Side-chain changes in a minibinder against flagellar FliJ

The target was the flagellar FliJ protein from Bacillaceae.

Target sequence: MAFHYSLQKVMEHKDREKSEAEKQYSDAIDQFETVATKLYETLKQKEDLQQRQVDQIGKGLPIAEIQHHEKLLTYLQKEIDSLQWQTQRARKMMTDKERLLVSKSIDVKKYERMKDIKYEEYKEQEKQEETKFLDEISVQQFVRR

Starting binder sequence: MSDDPDREARRRLRELAEELEEKIGKVKDPKEQEALQIFLDLAEPILKNGRRPARRYAGFIEWARERVERIAR

Backbone model:
């Protein structure tokens, strides 16, 4: 009698759930990458502007130019604050999707282990049925003879 | 020896992430420390997944390298 795993369809369903979790985690990494890259670029813009202001102070800037630089720095800081918030949200999403993937991976391994256990039980049952059959044949032969 | 450009970028990313993990506690500015932590958080999935090209992040790697060198000094 061939081995049949009654939970095979459940295990296949769990494998599909794991594959979907893998995709969601990959998408979350991409989103985190996008916002982190924008944050990096904006931080660099702020640093470059600050360095230009330092260089120009040595040359005696008009007050209107100083006010212009301060407005630009204020704008960039508001963008950085927004991007830091977006990056924190994207990081949390990435972490949540990683935990989901780990959970789905454990589910798949659990059903795979259950299948292994059931297969060993099937093999043991096959041995016991064969032994019982051989014992019955021996008893029948003794009675006839 | 001719190296794959992505392998070289991946090696640099790994080395930089390891150095930053050792040094990030020395960063005094909390905002700079957070920005460097964002770099570490992004580096981990890139390094774990060989299909994500590290070469694409060369600008981000260079930005972080400049910061880590300041910590070391």
């Amino acid at each position: 009698m061939a081995f049949h795993y009654s939970l095979q369809k459940v295990m296949e369903h769990k494998d599909r759930e794991k594959s979907e979790a893998e995709k969601q985690y990959s998408d979350a990494i991409d989103q985190f990458e996008t916002v982190a890259t924008k944050l990096y670029e904006t931080l660099k813009q702020k640093e470059d502007l600050q360095q230009r202001q330092v260089d120009q102070i040595g040359k005696g800037l008009p007050i209107a130019e100083i006010q212009h630089h301060e407005k630009l720095l204020t704008y960039l800081q508001k963008e950085i604050d927004s991007l830091q918030w977006q990056t924190q949200r994207a990081r949390k999403m990435m972490t949540d999707k990683e935990r989901l993937l780990v959970s789905k991976s454990i589910d798949v391994k659990k059903y795979e282990r259950m299948k292994d256990i059931k297969y060993e039980e099937y093999k043991e049952q096959e041995k016991q049925e064969e032994t019982k059959f051989l014992d019955e044949i021996s008893v029948q032969q003794f009675v006839r003879r | 020896m001719s190296d794959d450009p992505d392998r070289e970028a991946r090696r640099r990313l790994r080395e930089l992430a390891e150095e930053l993990e050792e040094k990030i506690g020395k960063v005094k500015d909390p905002k700079e420390q957070e920005a460097l932590q964002i770099f570490l958080d992004l580096a981990e999935p890139i390094l774990k997944n060989g299909r994500r090209p590290a070469r694409r992040y060369a600008g981000f790697i260079e930005w972080a390298r400049e910061r880590v060198e300041r910590i070391a000094r």

All structures and effects described here were predicted by computation and judged at the binding interface, not measured.

In round 1, the model indicated that Ala35→Glu + Arg67→Gly likely diminished binding. Binder Ala35, in helix 2, had only grazed target Leu43, while Arg67, in helix 3, had formed a salt bridge with target Glu47. The variant could not be placed confidently on the target. A charge beside leucine or the loss of the bridge could have been responsible, and the starting design remained the current lead.

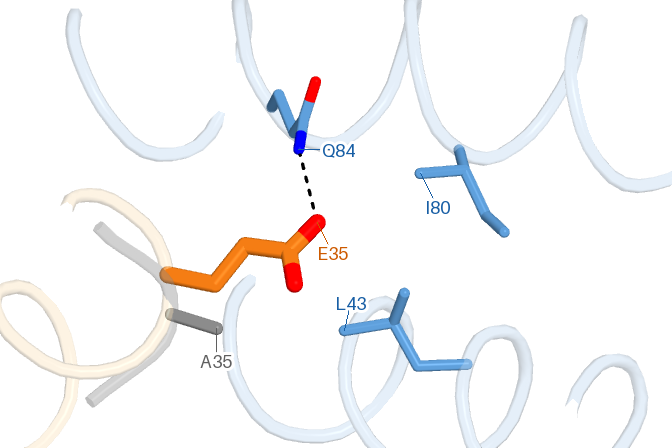
Ala35→Glu near target Leu43, Ile80 and Gln84, with the old side chain in gray, the new one in orange and target residues in blue. The close-ups each come from a single predicted structure, whose polar contacts are dashed; a bond that most other predictions lack is treated as absent in the text.

In round 2, Lys48→Arg, placed in the current lead, shifted predicted binding strongly in a favorable direction. The helix 2 lysine had made a salt bridge with target Glu98, whereas arginine only brushed Thr95 and Glu98. The binder also moved: its Asp41 gained a hydrogen bond to target Gln88, its Leu42 traded Phe32 for Ala36, and its Ile38 left Thr87. Arginine's own contacts did not explain the gain, which may have come from the new pose. This variant became the current lead.

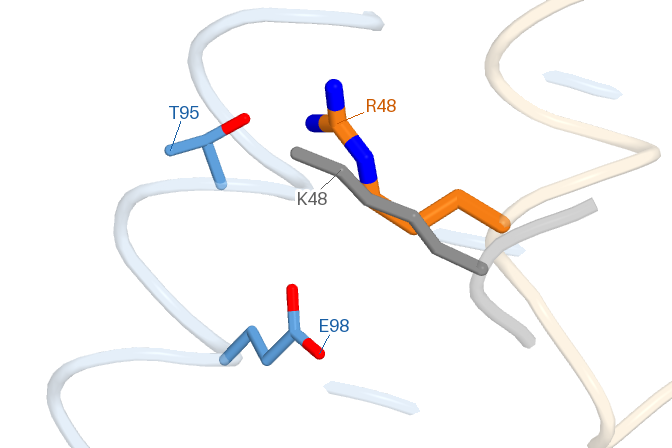
Lys48→Arg near target Thr95 and Glu98, with the old binder laid onto the new pose.

In round 3, the modelled grip of the Leu42→Met + Asn49→Ile variant loosened. In helix 2, Leu42 had packed against target Ala36 and Leu39, and Asn49 against Ile29. Methionine made only marginal contact with Phe32, and isoleucine with Tyr25 and Ile29. Both replacements were hydrophobic, but neither appeared to fit as closely, and the pair was discarded.

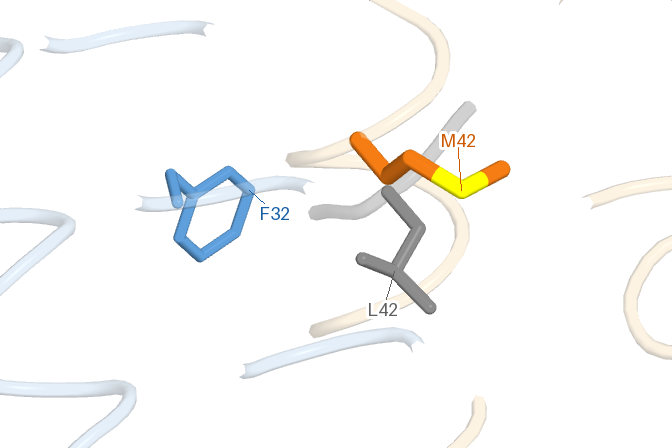
Leu42→Met beside target Phe32, with the old binder laid onto the new pose.

In round 4, with Ala35→Leu + Pro45→Tyr, the computed association seemed to improve. Binder Ala35 had lacked a steady contact, whereas leucine reached target Leu39, Leu43 and Gln84. Tyrosine lay against target Ile29 and Glu33, in place of proline's contacts with Phe32, Arg91 and Met94. The pose shifted again, giving binder Lys31 a salt bridge with target Asp81 and moving binder Glu34 away from that like charge into a hydrogen bond with Gln84. Added nonpolar packing and removal of a proline from helix 2 were both plausible benefits, though their shares could not be separated. Both changes entered the current lead.

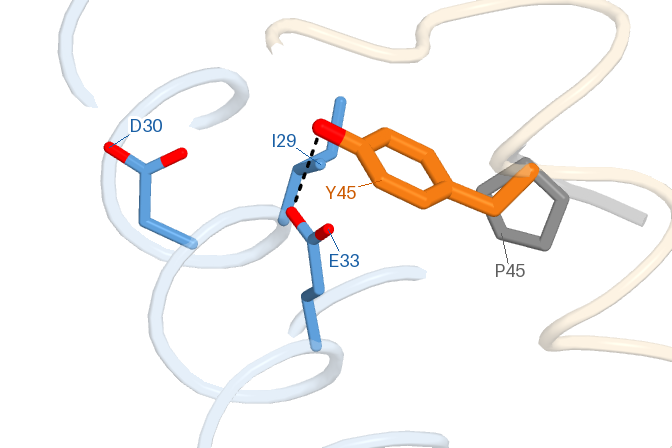
Pro45→Tyr near target Ile29, Asp30 and Glu33, with the old binder laid onto the new pose.

In round 5, the model suggested that Trp63→Phe had little or no effect on binding. The helix 3 tryptophan had packed against target Tyr40, Leu43, Lys44 and Glu47 and donated a hydrogen bond to Glu47. Phenylalanine lost that bond but kept the packing, implying that the aromatic surface mattered more. Trp63 was retained.

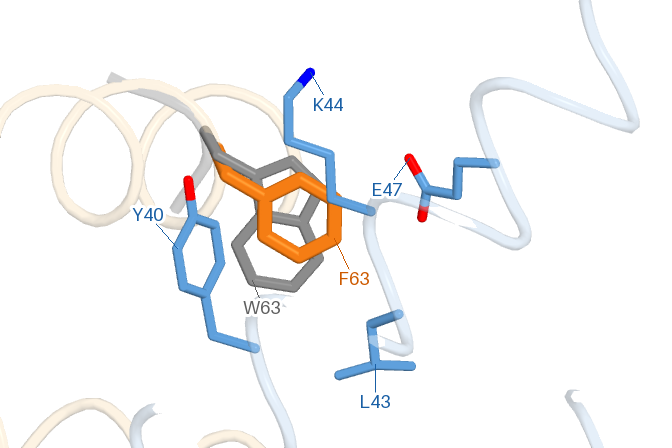
Trp63→Phe among target Tyr40, Leu43, Lys44 and Glu47.

In round 6, introducing Leu35→Val + Trp63→Asp moved predicted binding sharply in an unfavorable direction. The shorter valine kept target Leu43 but no longer reached Leu39 or Gln84. Aspartate formed a hydrogen bond with target Tyr40 and a salt bridge with Lys44, but gave up tryptophan's contacts with Leu43 and Glu47. The new polar links apparently could not offset reduced packing at the two sites, and neither change was kept.

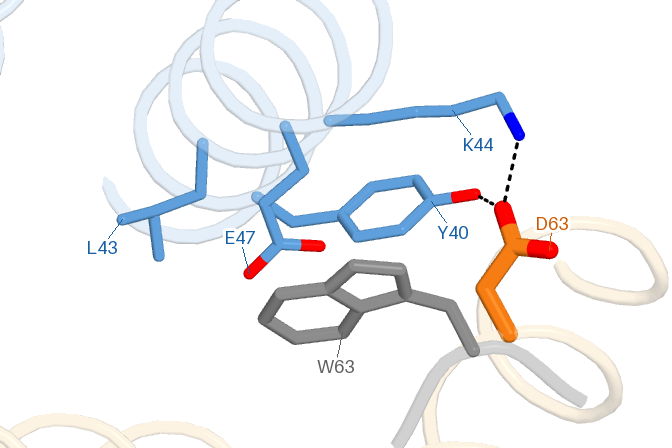
Trp63→Asp among target Tyr40, Leu43, Lys44 and Glu47.

In round 7, the predicted grip of the Asn49→Arg variant neither tightened nor loosened appreciably. Asparagine had rested against target Ile29, while the longer arginine packed on Tyr25 and hydrogen-bonded to it. One contact seemed to substitute for the other, and Asn49 stayed.

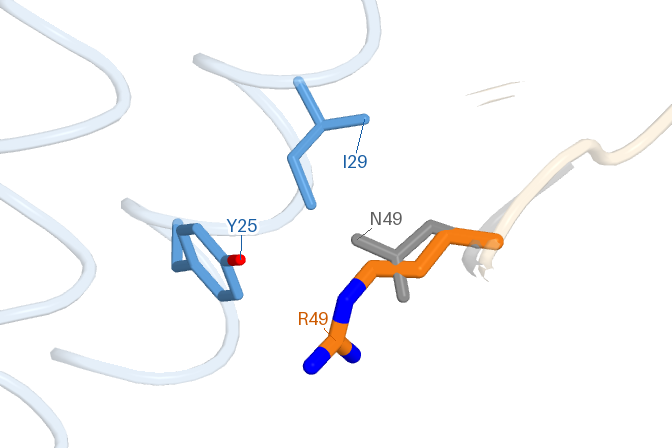
Asn49→Arg near target Tyr25 and Ile29.

In round 8, with Gln37→Glu + Ala72→Pro, the modelled association seemed to hold. Gln37, in helix 2, had scarcely met target Arg91, and glutamate formed a salt bridge with it. Binder position 72, in the terminal loop, had no steady contact in either form. The bridge may have added little because binder Asp41 already paired with Arg91. The current lead was unchanged.

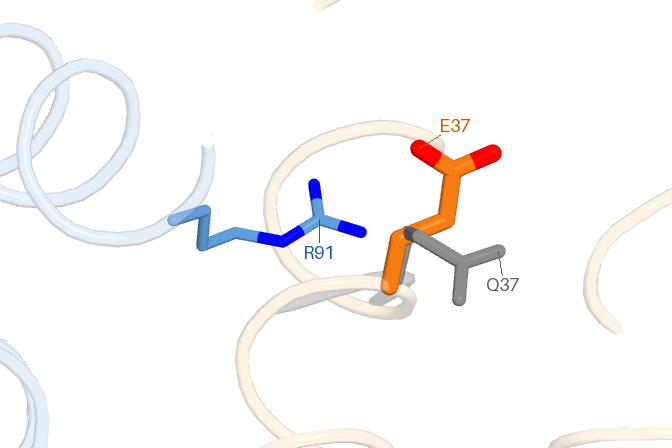
Gln37→Glu beside target Arg91.

In round 9, according to the model, Ile38→Glu + Asn49→Gln likely weakened binding. Ile38, in helix 2, had packed against target Leu39, Thr87 and Gln88. Glutamate kept the latter two and bridged to Arg91, but lost Leu39. Glutamine retained target Ile29 and added a hydrogen bond to Tyr25, while binder Glu34 lost its bond to Gln84. Charging a nonpolar packing position seemed the likelier cost, although it was not tested alone. The pair was dropped.

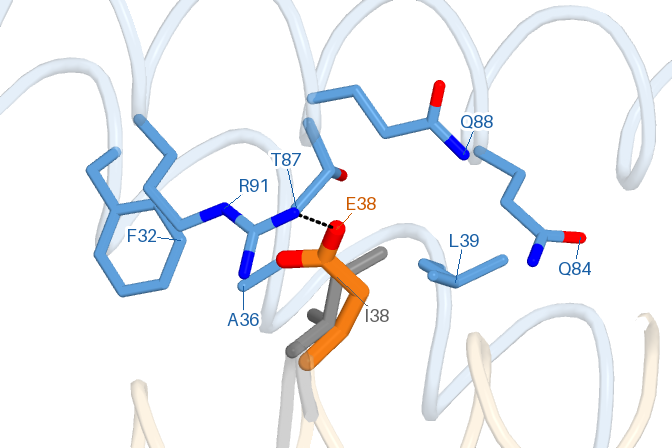
Ile38→Glu near target Leu39, Thr87, Gln88 and Arg91.

In round 10, Leu35→Phe + Gly59→Tyr, set into the current lead, shifted computed binding very unfavorably. Phenylalanine kept leucine's target partners and added Ile80. Gly59, in helix 3, had made a backbone hydrogen bond to target Tyr40, which the new tyrosine hardly contacted. Binder Lys31, Ile38 and Asn49 also lost contacts, suggesting that extra bulk at one or both sites disturbed the fit. Neither change was adopted.

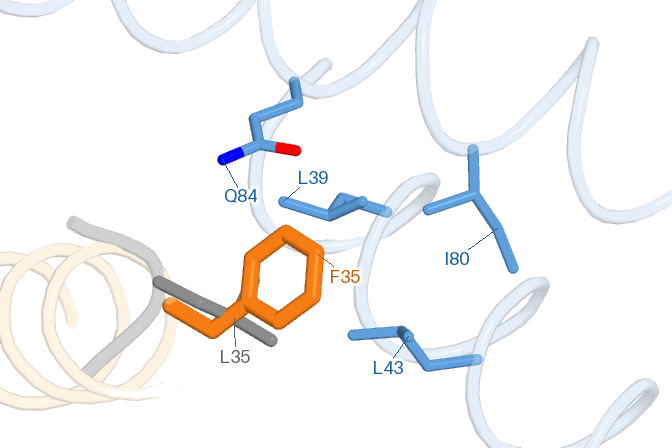
Leu35→Phe among target Leu39, Leu43, Ile80 and Gln84.

In round 11, the Glu34→Gln + Tyr57→Phe variant was predicted to grip the target more loosely. Glu34, in helix 2, had packed against and hydrogen-bonded to target Gln84 and Gln88, whereas glutamine kept only the bond to Gln88. In helix 3, phenylalanine touched target Glu33 but lacked the hydroxyl with which Tyr57 had bonded to it. These conservative changes each removed a hydrogen bond, a plausible source of the decline, and were not carried forward.

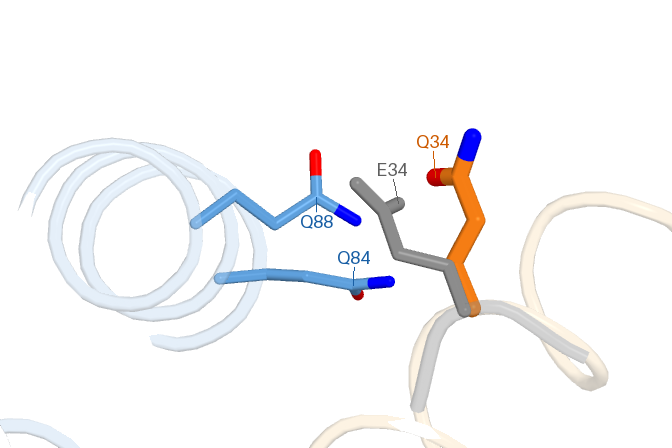
Glu34→Gln beside target Gln84 and Gln88.

In round 12, with Arg56→Ile, the computed association appeared to stay level. This helix 3 arginine had bridged to target Glu33 in the starting design but had no steady partner in the current lead. Isoleucine found none either, consistent with the lack of effect, and Arg56 was kept.

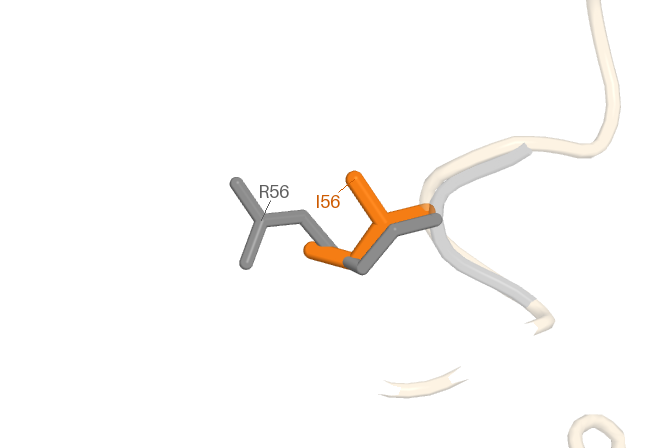
Arg56→Ile, with no target residue close enough to be drawn.

In round 13, the model indicated that Leu42→Glu + Arg67→Lys likely reduced binding greatly. Binder Leu42 had packed against target Phe32, Glu33 and Ala36, and Arg67 had paired with Glu47. The variant yielded no reliable pose. Because lysine preserved the positive charge, an acid facing a largely nonpolar patch and Glu33 was the more obvious suspect. However, the earlier variant lacking Arg67 had also lost its pose, so that change could not be excluded. Both were rejected.

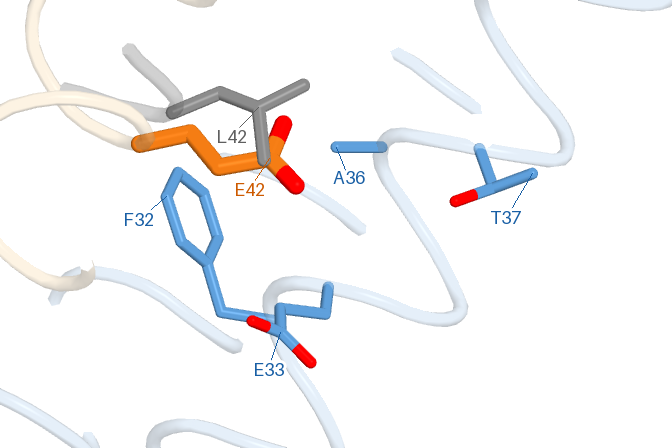
Leu42→Glu near target Phe32, Glu33, Ala36 and Thr37.

In round 14, Leu42→Gln alone shifted predicted binding unfavorably. Glutamine formed a hydrogen bond with target Thr37 but abandoned leucine's packing on Phe32, Glu33 and Ala36. Together with the methionine and glutamate variants, this suggested that the site favored leucine's branched, nonpolar shape. Leu42 remained in the current lead.

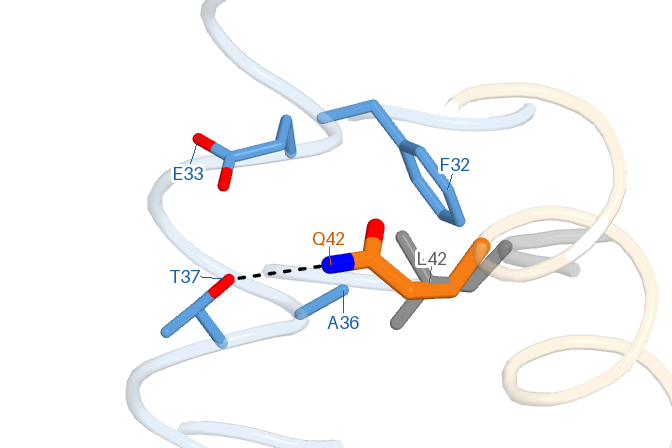
Leu42→Gln near target Phe32, Glu33, Ala36 and Thr37.

In round 15, the modelled grip of the Asp41→Asn + Phe60→His variant loosened markedly. Asp41, in helix 2, had packed on target Phe32 and formed a salt bridge with Arg91, whereas neutral asparagine merely rested against Arg91. In helix 3, histidine still packed on target Tyr40 and gained a hydrogen bond to Thr37, but lost the backbone bond from Phe60 to Tyr40. Binder Leu42 also lost Glu33 and Ala36. Either the missing charge or the more polar ring could have unsettled the interface, and the pair was set aside.

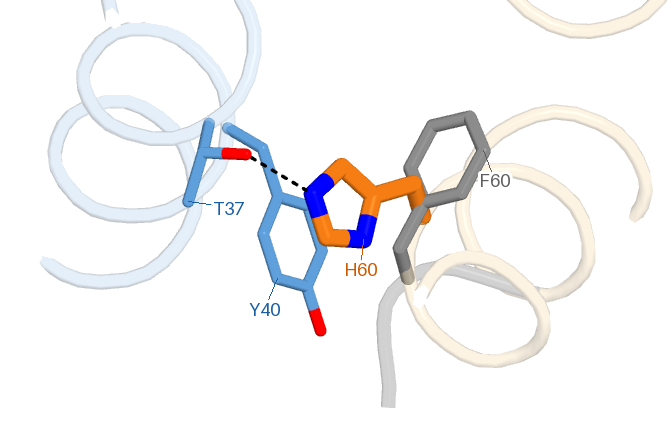
Phe60→His beside target Thr37 and Tyr40.

In round 16, with Gln37→Met + Arg51→Lys, the predicted association seemed to be maintained. Methionine, like glutamine, only skimmed target Arg91. In the loop before helix 3, lysine preserved arginine's hydrogen bond to target Ser26 and salt bridge with Asp30, suggesting that either basic residue could serve. The current lead stood.

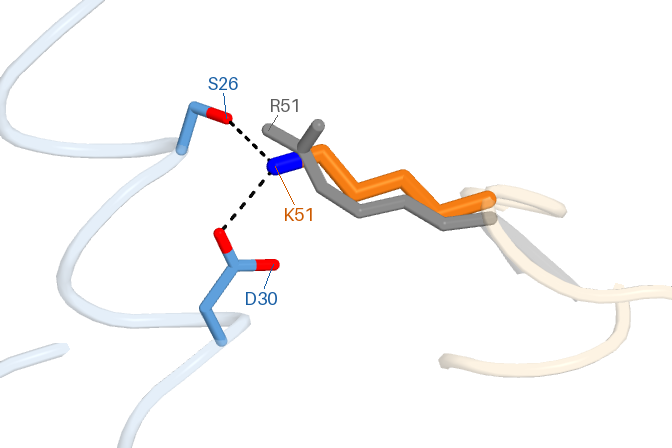
Arg51→Lys beside target Ser26 and Asp30.

In round 17, by the model's account, Glu34→Leu + Tyr57→Ile likely diminished binding substantially. Leucine packed on target Gln88 but could not reproduce glutamate's hydrogen bonds to Gln84 and Gln88. Isoleucine made only slight contact with target Glu33, to which tyrosine had bonded, and binder Arg51 lost its bridge to Asp30. The decline exceeded that of round 11, consistent with a fuller loss of polar contacts, though the two positions were never varied separately. Neither change was kept.

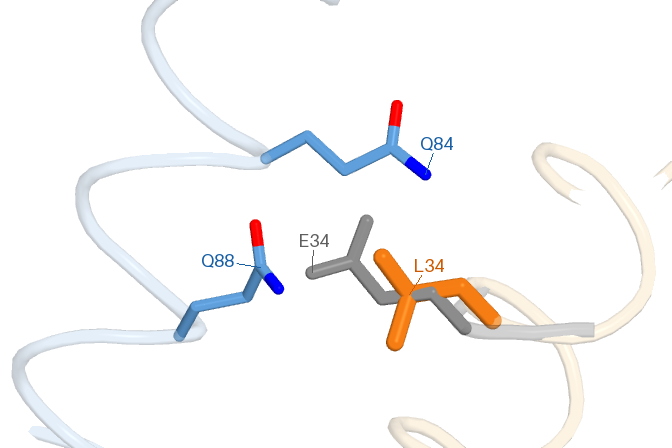
Glu34→Leu beside target Gln84 and Gln88.

In round 18, Ala72→Pro on its own left computed binding about where it was. Neither residue engaged the target steadily from the binder's terminal loop. This also implied that the proline had not masked a benefit from Gln37→Glu in round 8. Ala72 was retained.

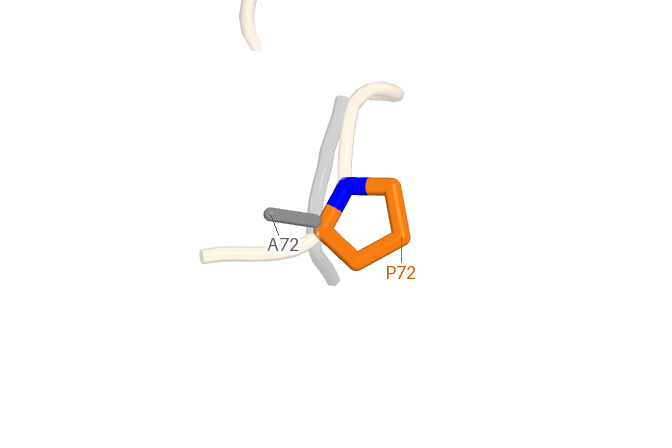
Ala72→Pro, with no target residue near enough to be shown.

In round 19, the expected grip of the Arg12→Gln variant was essentially unchanged. Neither side chain at this helix 1 position made a lasting target contact, so the charge presumably contributed little to the interface. The change was not taken up.

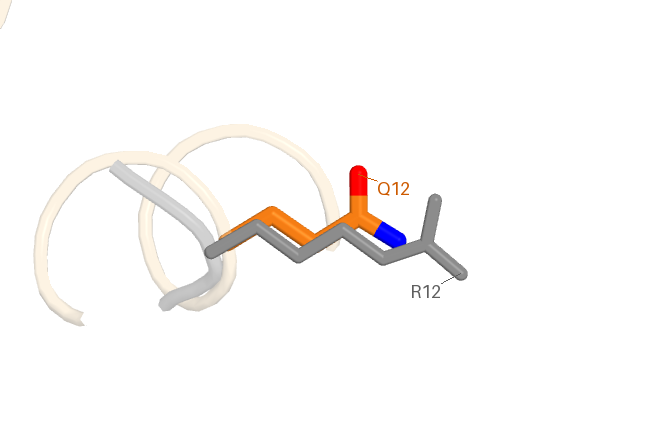
Arg12→Gln, with no target residue within drawing range.

The best design overall was the round 4 variant, carrying Ala35→Leu + Pro45→Tyr + Lys48→Arg. Its predicted binding was far better than that of the starting design, and its interface was modelled with confidence.

Final binder sequence: MSDDPDREARRRLRELAEELEEKIGKVKDPKEQELLQIFLDLAEYILRNGRRPARRYAGFIEWARERVERIAR

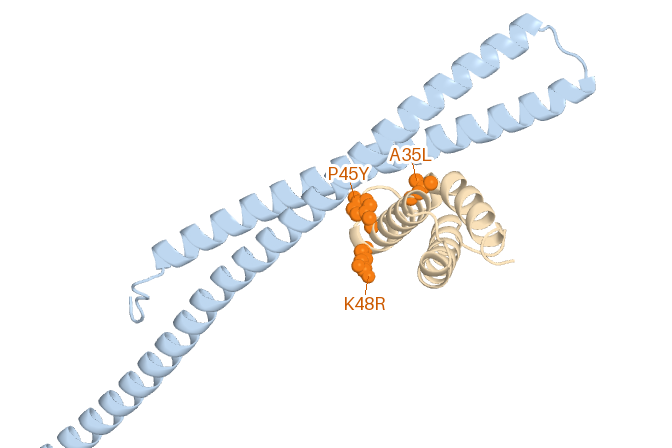
The whole final complex, with the target in pale blue, the binder in pale orange and side chains that differ from the start as orange spheres.

The predictions favored a binder that laid nonpolar side chains from helices 2 and 3 along the target's helical surface. In helix 2, these were Leu35 against target Leu39 and Leu43, Ile38 against Leu39 and Thr87, Leu42 against Phe32 and Ala36, and Tyr45 against Ile29. In helix 3, they were Phe60 on target Tyr40 and an aromatic residue, tryptophan or phenylalanine, at position 63, alongside a small Gly59. Arginine was preferred to lysine at binder position 48, apparently through the pose rather than a direct contact.

Around this packing, the favored design paired binder Lys31 with target Asp81, Glu34 with Gln84 and Gln88, Asp41 with Arg91, a basic residue at 51 with Ser26 and Asp30, Tyr57 with Glu33, and Arg67 with Glu47. Binder positions 12, 37, 56 and 72 tolerated the replacements tried. The predictions disfavored variants that put polar or charged residues at 35, 38, 42 or 63, even where new hydrogen bonds or salt bridges formed, as well as those that resized Leu35, enlarged Gly59 or removed established polar pairs. Most of these cautions rested on paired changes, and only the preference for leucine over glutamine at position 42 was shown in isolation.